# Editing a minibinder against a CDI immunity protein domain-containing protein from Eubacteriales

Target sequence: MARTFRIEEEELLSIAHFPVKALFDMVPDSCFKSTIKYISNNSGFGENYGACVFWNDLDDYDKQNTPFYDGAEFGLHNGDEVIISTKELLYYLNLICKKYCEDHPEDNVEIMKYIDDFKIINKLC

Starting binder, 83 residues: MTRAERFLEKHGYSEEDIKLPLEVEKALKNGDVEEALRLIREAVESKDEEKIGQVKAIISVTYKENKEIGKYLKKEFLRLAAQ

Backbone model:
């Protein structure tokens, strides 16, 4: 059975992580696999009301004005934003991918590959 | 302008693409929960995945800012989505 919200409030590691929940909840099922694929290669993604941005996604102007950060920044158009670590991002990836694969078992192999790729590139294996 | 807004502009998203969440935010700021529900219902009934995603994001933001209203909107969204 398809889940309507990808992350529940009680599953957040911190109350400051509501932008992470909002952005992932916004991702439609039709875009879910491609979103995980982008993240698996430390590439940011955007929906029309928010974006997930890795430090290497920043242009030269933003890099000059932004200290380096591990992981990714999740920001919404309303100004809410948070930076989460790569380990925290892995926690959310495992959470949302498990729920997605329960509803889409045909995608399990592909999704698990992307999670493994993310672990490898970020040396979390 | 936030880094997320700059990222969205570089990838071709515009304010026109986010009219729905802006209108829901406007209704809630004015205390017009009925109008917010009307917009959410319209998004669910349209079956437009992007619009549905936008209202889910707004419900999450609302839940953070006003738990009682956020819970109410989430409950109504789930009821509409199950139809």
């Amino acid at each position: 059975m398809a889940r309507t919200f990808r992350i529940e409030e009680e599953e957040l590691l911190s109350i400051a992580h509501f932008p992470v929940k909002a952005l992932f909840d916004m991702v439609p099922d039709s875009c879910f696999k491609s979103t995980i694929k982008y993240i698996s290669n430390n590439s940011g993604f955007g929906e029309n009301y928010g974006a997930c941005v890795f430090w290497n996604d920043l242009d030269d102007y933003d890099k000059q004005n932004t200290p380096f950060y591990d992981g990714a920044e999740f920001g919404l158009h309303n100004g809410d934003e948070v930076i989460i670590s790569t380990k925290e991002l892995l926690y959310y990836l495992n959470l949302i991918c498990k729920k997605y694969c329960e509803d889409h078992p045909e995608d399990n192999v592909e999704i698990m590959k992307y999670i493994d790729d993310f672990k490898i590139i970020n040396k979390l294996c | 302008m936030t880094r997320a807004e700059r990222f969205l502009e570089k990838h071709g998203y515009s304010e026109e693409d986010i009219k729905l969440p802006l209108e829901v935010e406007k209704a809630l700021k004015n205390g017009d929960v009925e109008e917010a529900l009307r917009l959410i219902r319209e998004a669910v009934e349209s079956k437009d995945e992007e619009k549905i995603g936008q209202v889910k994001a707004i419900i999450s933001v609302t839940y953070k800012e006003n738990k009682e209203i956020g819970k109410y909107l989430k409950k109504e969204f789930l009821r509409l989505a199950a139809q």

The binder's helix 1 lays Phe7 against target Phe45, Ala51 and Val53, while its basic side chains pair with target Asp59, Asp62 and Glu73. The following loop and helix 2 meet target Glu47, Asn48, Tyr49 and His77. Helices 4 and 5 cover target Phe5, Phe18, Ala22 and Met26, beside the acidic Glu8 and Glu9.

All structures and binding changes here are computed predictions, not measurements. Each variant is built on the working design, the best so far, and compared with it.

## Y63D

Q: If we introduce Y63D, should we expect the binder to improve?

A: No, expect a large decline. Binder Tyr63, on helix 4, rests against target Glu9 and Phe18. Aspartate gives up that packing and puts a negative charge near Glu9, which also loses its salt bridge to binder Lys74. Charge repulsion is a plausible cause.

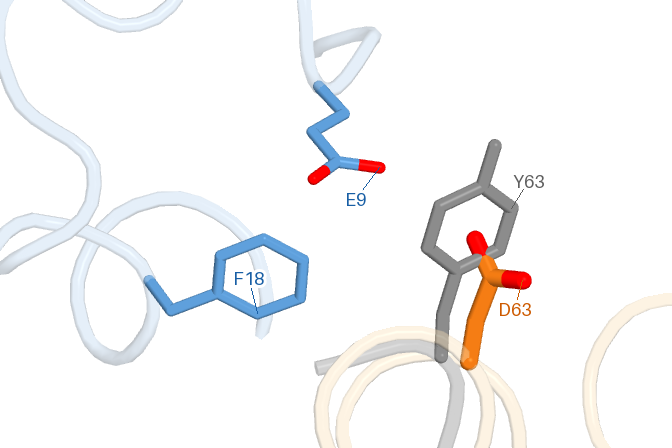
Y63D beside target Glu9 and Phe18, with the old side chain gray, the new one orange and target residues blue. These views use one predicted model apiece and draw its polar contacts as dashes; the description keeps to bonds found in a majority of the models.

## D17E

Q: Is the D17E variant predicted to be a stronger binder?

A: No, it is predicted to bind about as well. Binder Asp17, on helix 2, only grazes target Asn48. Glutamate carries the same charge on a longer chain and finds no new partner.

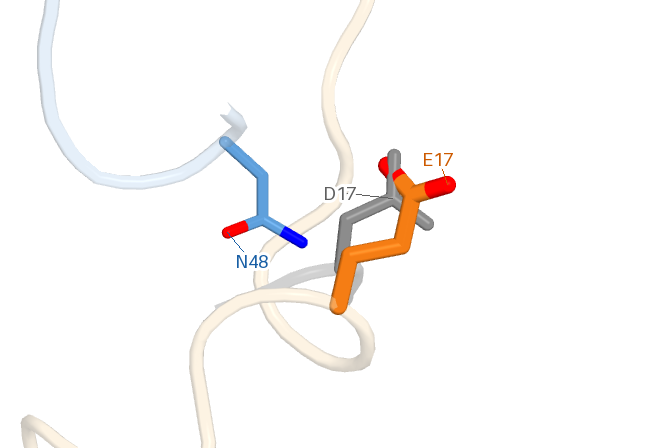
D17E beside target Asn48.

## I18Y/P21Q/V61I

Q: Could you tell me whether I18Y/P21Q/V61I improves predicted affinity?

A: No, predicted affinity drops. On binder helix 2, Tyr18 keeps isoleucine's contacts with target Tyr49 and His77, reaches Asn48 and hydrogen-bonds to His77. Binder Gln21 meets target Tyr49 as proline does, and Ile61 on helix 4 settles against target Leu76. However, binder Gln54 loses its hydrogen bond to target Asn48. Added contacts need not help, and no single edit can be blamed.

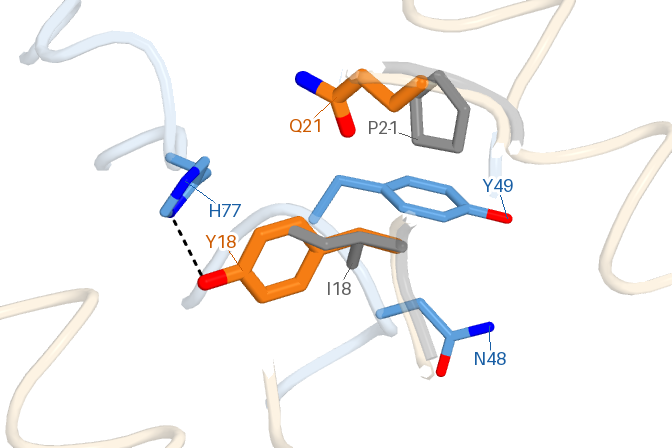
I18Y and P21Q beside target Asn48, Tyr49 and His77.

## R3E/R6I/E49W

Q: Does R3E/R6I/E49W gain or lose modelled affinity?

A: It loses a great deal in the model. On binder helix 1, Arg3 and Arg6 form salt bridges with target Glu73 and Asp62, respectively. Neither replacement holds a steady contact, and the binder shifts. On helix 4, Trp49 still meets target Pro28 but lacks glutamate's hydrogen bond to target Ser30. Removing positive charges from an acidic surface probably hurts, though the edits are not separated.

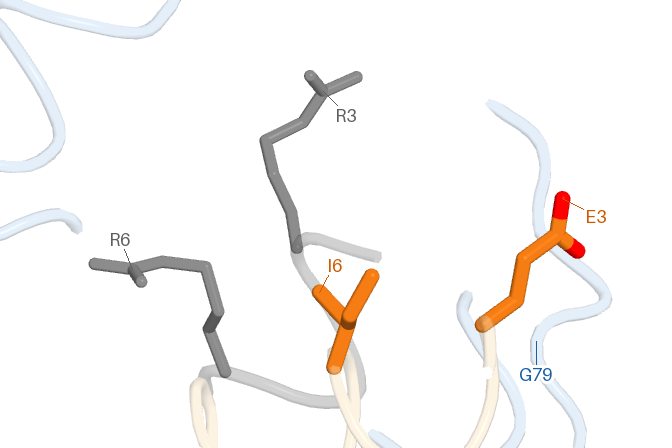
R3E and R6I near target Gly79, with the old binder laid onto the new pose.

## Y63Q

Q: Is the interaction likely to be reinforced by Y63Q?

A: No, it is predicted to stay as is. Binder Gln63 only brushes target Glu9, Phe18 and Lys21, and binder Lys74 again loses its bridge to Glu9. Since these losses are tolerated with a neutral side chain, aspartate's charge looks the likelier problem in Y63D.

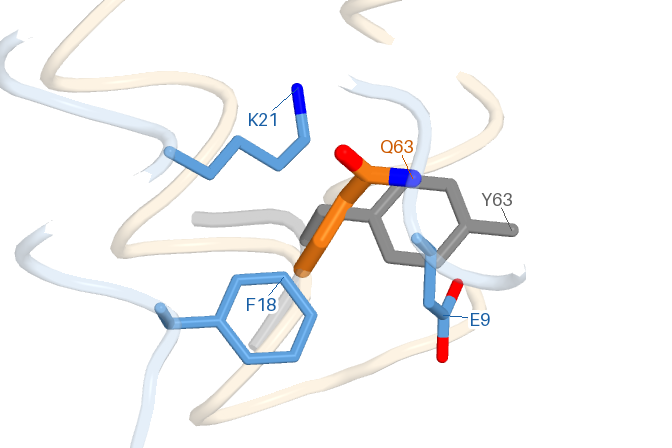
Y63Q beside target Glu9, Phe18 and Lys21.

## D17S

Q: If we introduce D17S, should we expect an improvement?

A: No, expect no meaningful change. Serine, like aspartate, makes only glancing contact with target Asn48. Together with D17E, this suggests that binder position 17 depends little on length or negative charge.

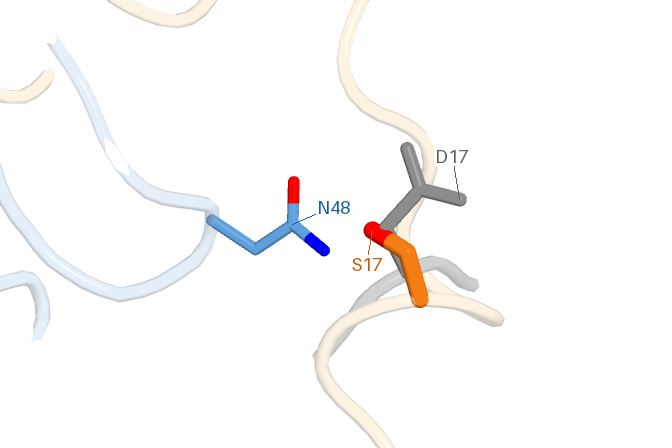
D17S beside target Asn48.

## E25M

Q: Is the E25M variant a stronger binder in the model?

A: No, its modelled binding is about the same. Binder Glu25, on helix 2, lies at the fringe of target Tyr49 and Asn78. Methionine stays equally peripheral, so its nonpolar chain apparently finds little to cover.

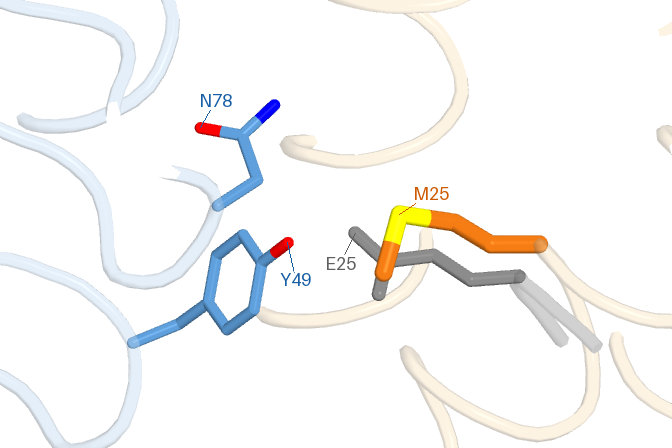
E25M beside target Tyr49 and Asn78.

## K64A

Q: Could you tell me whether K64A improves predicted affinity?

A: Yes, predicted affinity improves. Binder Lys64, on helix 4, lies against target Phe18, and alanine keeps that contact. Binder Val61 now reaches Phe18 too, and binder Glu25 hydrogen-bonds to target Asn78, although hydrogen bonds to target Asp25 and Ser30 disappear. Trimming a long, charged side chain may let the helix fit the aromatic ring more closely. K64A joins the working design.

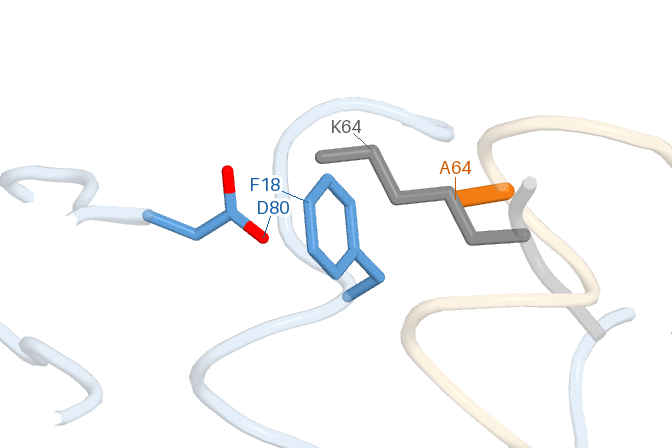
K64A beside target Phe18 and Asp80.

## K10F/E50K/V61I

Q: Does K10F/E50K/V61I gain or lose computed affinity?

A: Neither; computed affinity is conserved. On binder helix 1, Phe10 gives up lysine's salt bridge to target Asp59 and finds no lasting partner. On helix 4, Lys50 skims target Asn48 as glutamate does, while Ile61 keeps target Phe18 and adds Leu76. The effects may be small or may cancel.

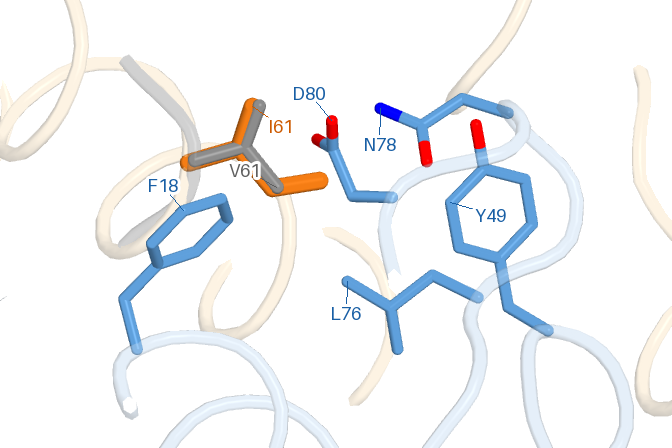
V61I among target Phe18, Tyr49, Leu76, Asn78 and Asp80.

## R6K/Y13V/Y63Q

Q: Is the interaction likely to be reinforced by R6K/Y13V/Y63Q?

A: No, it is predicted to be undermined. Binder Lys6 fails to keep arginine's salt bridge to target Asp62. In the binder's loop, Tyr13 spans target Glu47 and Asn48, whereas the smaller valine reaches only Asn48. Binder Gln63 trades packing for a hydrogen bond with target Glu9. Y63Q alone is neutral in the starting design, so suspicion falls on the other edits or the combination.

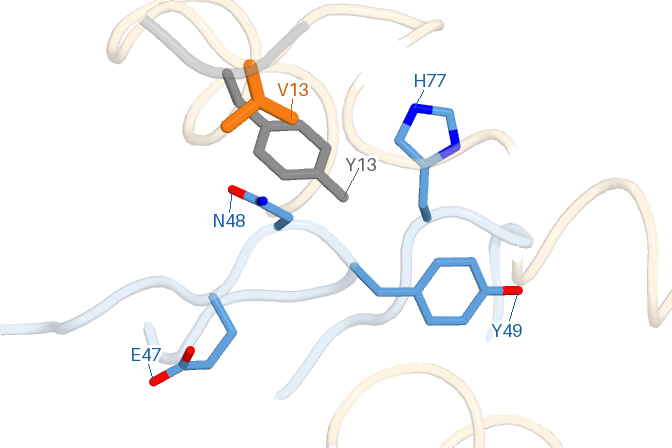
Y13V beside target Glu47, Asn48, Tyr49 and His77.

## E50H

Q: If we introduce E50H, should we expect the binder to improve?

A: No, expect no meaningful change. Binder Glu50 hardly meets target Asn48. Histidine comes near target Pro28, Cys31, Glu47 and Asn48 but engages none firmly, and contacts shuffle elsewhere without net benefit.

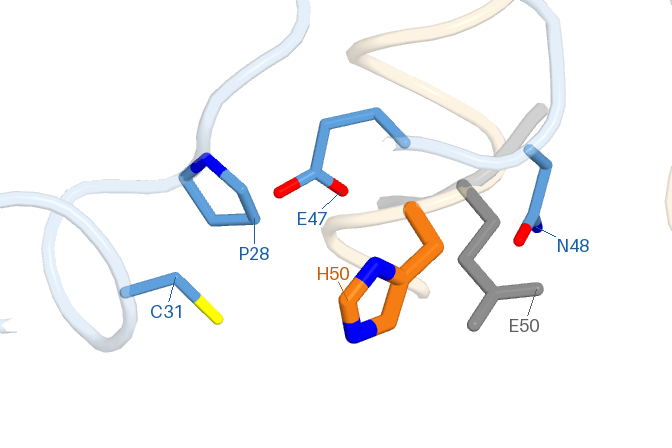
E50H near target Pro28, Cys31, Glu47 and Asn48.

## E5Q/L22I/S60A

Q: Is the E5Q/L22I/S60A variant predicted to be a stronger binder?

A: Yes, it is predicted to be stronger. On binder helix 1, Gln5 keeps glutamate's packing against target His77 and adds a hydrogen bond to its backbone; an amide can donate such a bond, whereas a carboxylate cannot. On helix 4, Ala60 loses serine's hydrogen bond to target Lys21 but still sits against Lys21 and Ala22, where a small, helix-favoring residue may fit well. Binder position 22 has no steady target contact before or after. The credit cannot be divided, and all three edits join the working design.

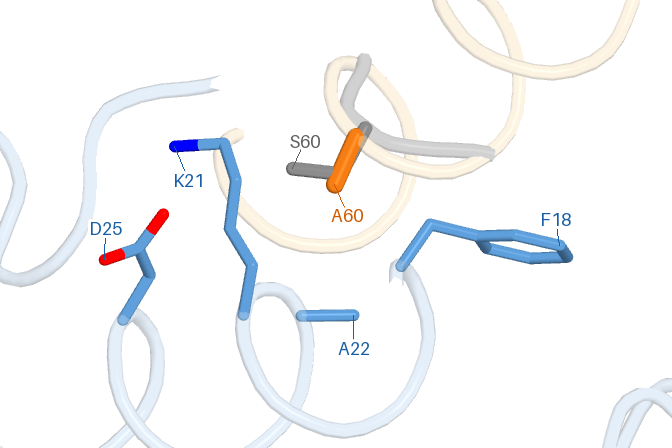
S60A beside target Phe18, Lys21, Ala22 and Asp25.

## R6K/E50H/Y63Q

Q: Could you tell me whether R6K/E50H/Y63Q improves predicted affinity?

A: No, predicted affinity drops. Binder Lys6 keeps the salt bridge to target Asp62 this time but loses arginine's packing. Binder position 50 switches its hydrogen bond from target Asn48 to Glu47, and binder Gln63 hydrogen-bonds to target Glu9. As in R6K/Y13V/Y63Q, binder Arg3 leaves target Thr66. E50H and Y63Q are each neutral in earlier designs, which points toward R6K, although it is never tested alone.

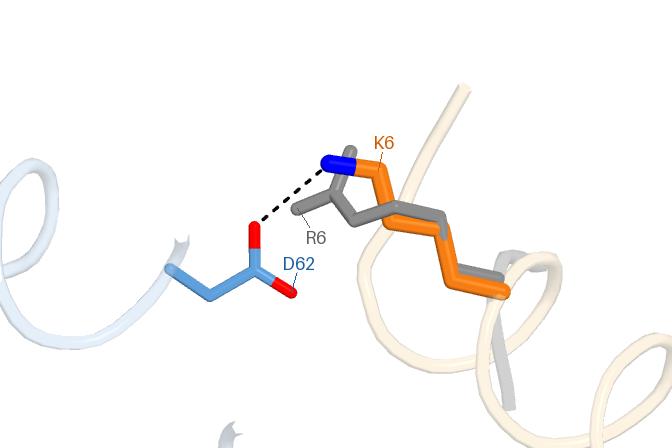
R6K beside target Asp62.

## E65R

Q: Does E65R gain or lose modelled affinity?

A: Neither; modelled affinity is conserved. Binder Glu65, on helix 4, sits near the like charge of target Asp80, and arginine turns that pairing into a salt bridge. The contacts do not explain why this brings no gain, though exposed salt bridges often contribute little.

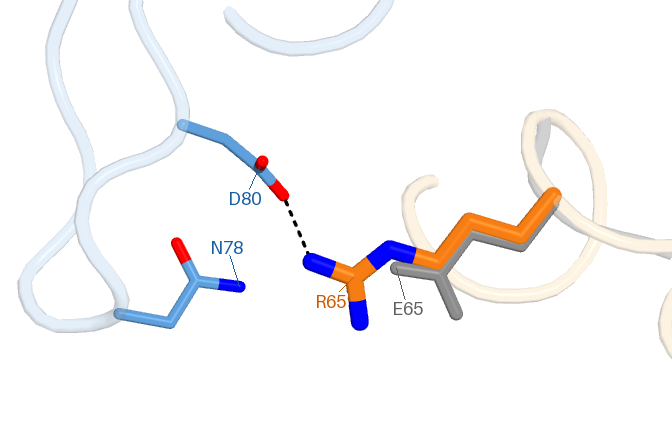
E65R beside target Asn78 and Asp80.

## Y13D/P21D/F77Q

Q: Is the interaction likely to be reinforced by Y13D/P21D/F77Q?

A: No, it is predicted to be severely undermined. Binder Asp13 loses tyrosine's contact with target Glu47. On helix 5, Phe77 covers target Thr4 and Phe5, whereas glutamine offers only a hydrogen bond to Thr4. Binder Asp21 stays against target Tyr49 and adds a backbone hydrogen bond, but binder Ile18 loses that ring. New polar contacts seem a poor exchange for aromatic packing, though each edit's share is unknown.

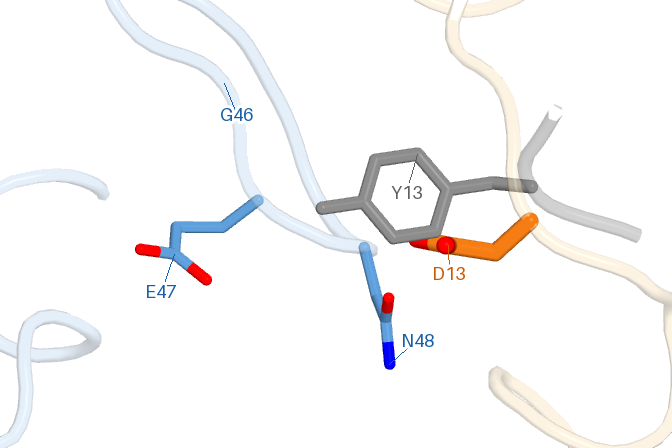
Y13D beside target Gly46, Glu47 and Asn48.

## Y13L/K56N/V61N

Q: If we introduce Y13L/K56N/V61N, should we expect an improvement?

A: No, expect a large decline. The variant cannot be placed reliably on the target, so its contacts are unknown. In the working design, binder Lys56 on helix 4 lies along target Thr4, Phe5 and Asp25 and hydrogen-bonds to the Thr4 backbone. Binder Val61 meets target Phe18, and binder Tyr13 meets target Glu47 and Asn48. Short, polar asparagines and a leucine may be unable to replace that packing.

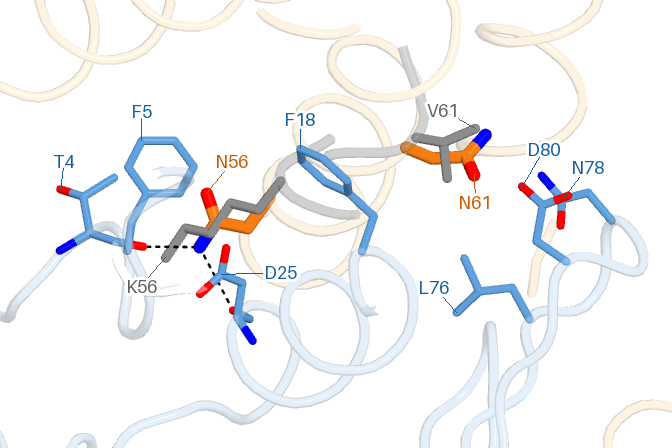
K56N and V61N with target Thr4, Phe5, Phe18, Asp25 and Leu76.

## I18L/E49Q/K74H

Q: Is the I18L/E49Q/K74H variant a stronger binder in the model?

A: No, it is predicted to be far weaker. Binder Lys74, on helix 5, forms salt bridges with target Glu8 and Glu9. Histidine, shorter and mostly uncharged, stays against target Phe5 but replaces those bridges with a hydrogen bond to Glu9. Binder Leu18 keeps target His77 while losing Asn48 and Tyr49, and binder Gln49 leaves target Pro28. Hydrogen bonds from binder Glu50 and Gln54 to target Asn48 also vanish. Any of these losses could contribute.

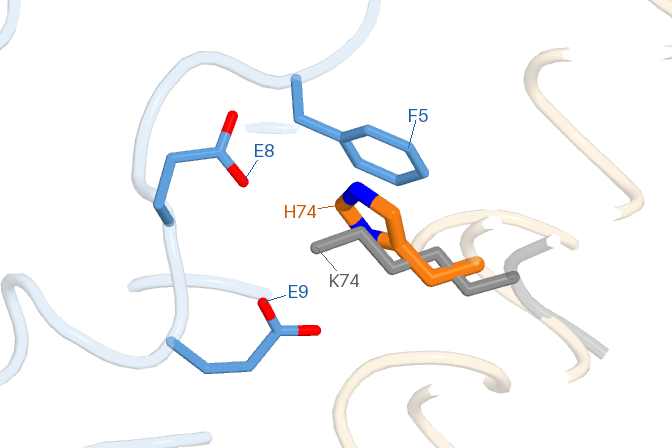
K74H beside target Phe5, Glu8 and Glu9.

## The resulting design

The best design overall carries E5Q/L22I/S60A/K64A. It is predicted to bind far better than the starting design, and its interface is modelled with confidence.

Final sequence: MTRAQRFLEKHGYSEEDIKLPIEVEKALKNGDVEEALRLIREAVESKDEEKIGQVKAIIAVTYAENKEIGKYLKKEFLRLAAQ

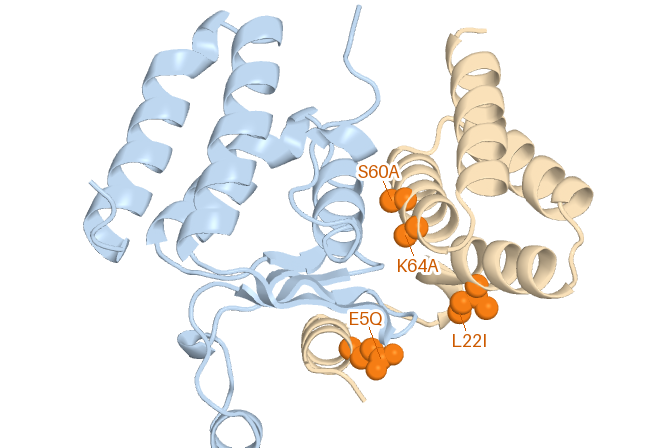
The whole final complex, with the target pale blue, the binder pale orange and the side chains changed by E5Q/L22I/S60A/K64A as orange spheres.

## What this target wants from a binder

The predictions favor long, positive side chains facing the target's acidic patches: binder Arg3 at target Glu73, Arg6 at target Asp62, and Lys74 at target Glu8 and Glu9. They also favor keeping aromatic or aliphatic packing from binder Tyr13 and Ile18 around target Glu47 to Tyr49, and from binder Lys56 and Phe77 over target Thr4 and Phe5. These preferences are inferred from combined edits. Binder Phe7, Leu8, Ala57 and Leu78 supply further nonpolar contacts but are untested.

Near target Phe18, the predictions favor a small nonpolar residue at binder position 64, the only gain traced to a single edit, alongside a hydrophobic residue at position 61. Binder Gln5 at target His77 and Ala60 at target Lys21 and Ala22 are favored as a set with binder Ile22.

The predictions argue against aspartate at binder position 63, against removing or shortening the helix 1 arginines, and against combinations that trade aromatic packing for small polar groups. The single edits tried at binder positions 17, 25, 50 and 65 leave predicted binding essentially unchanged.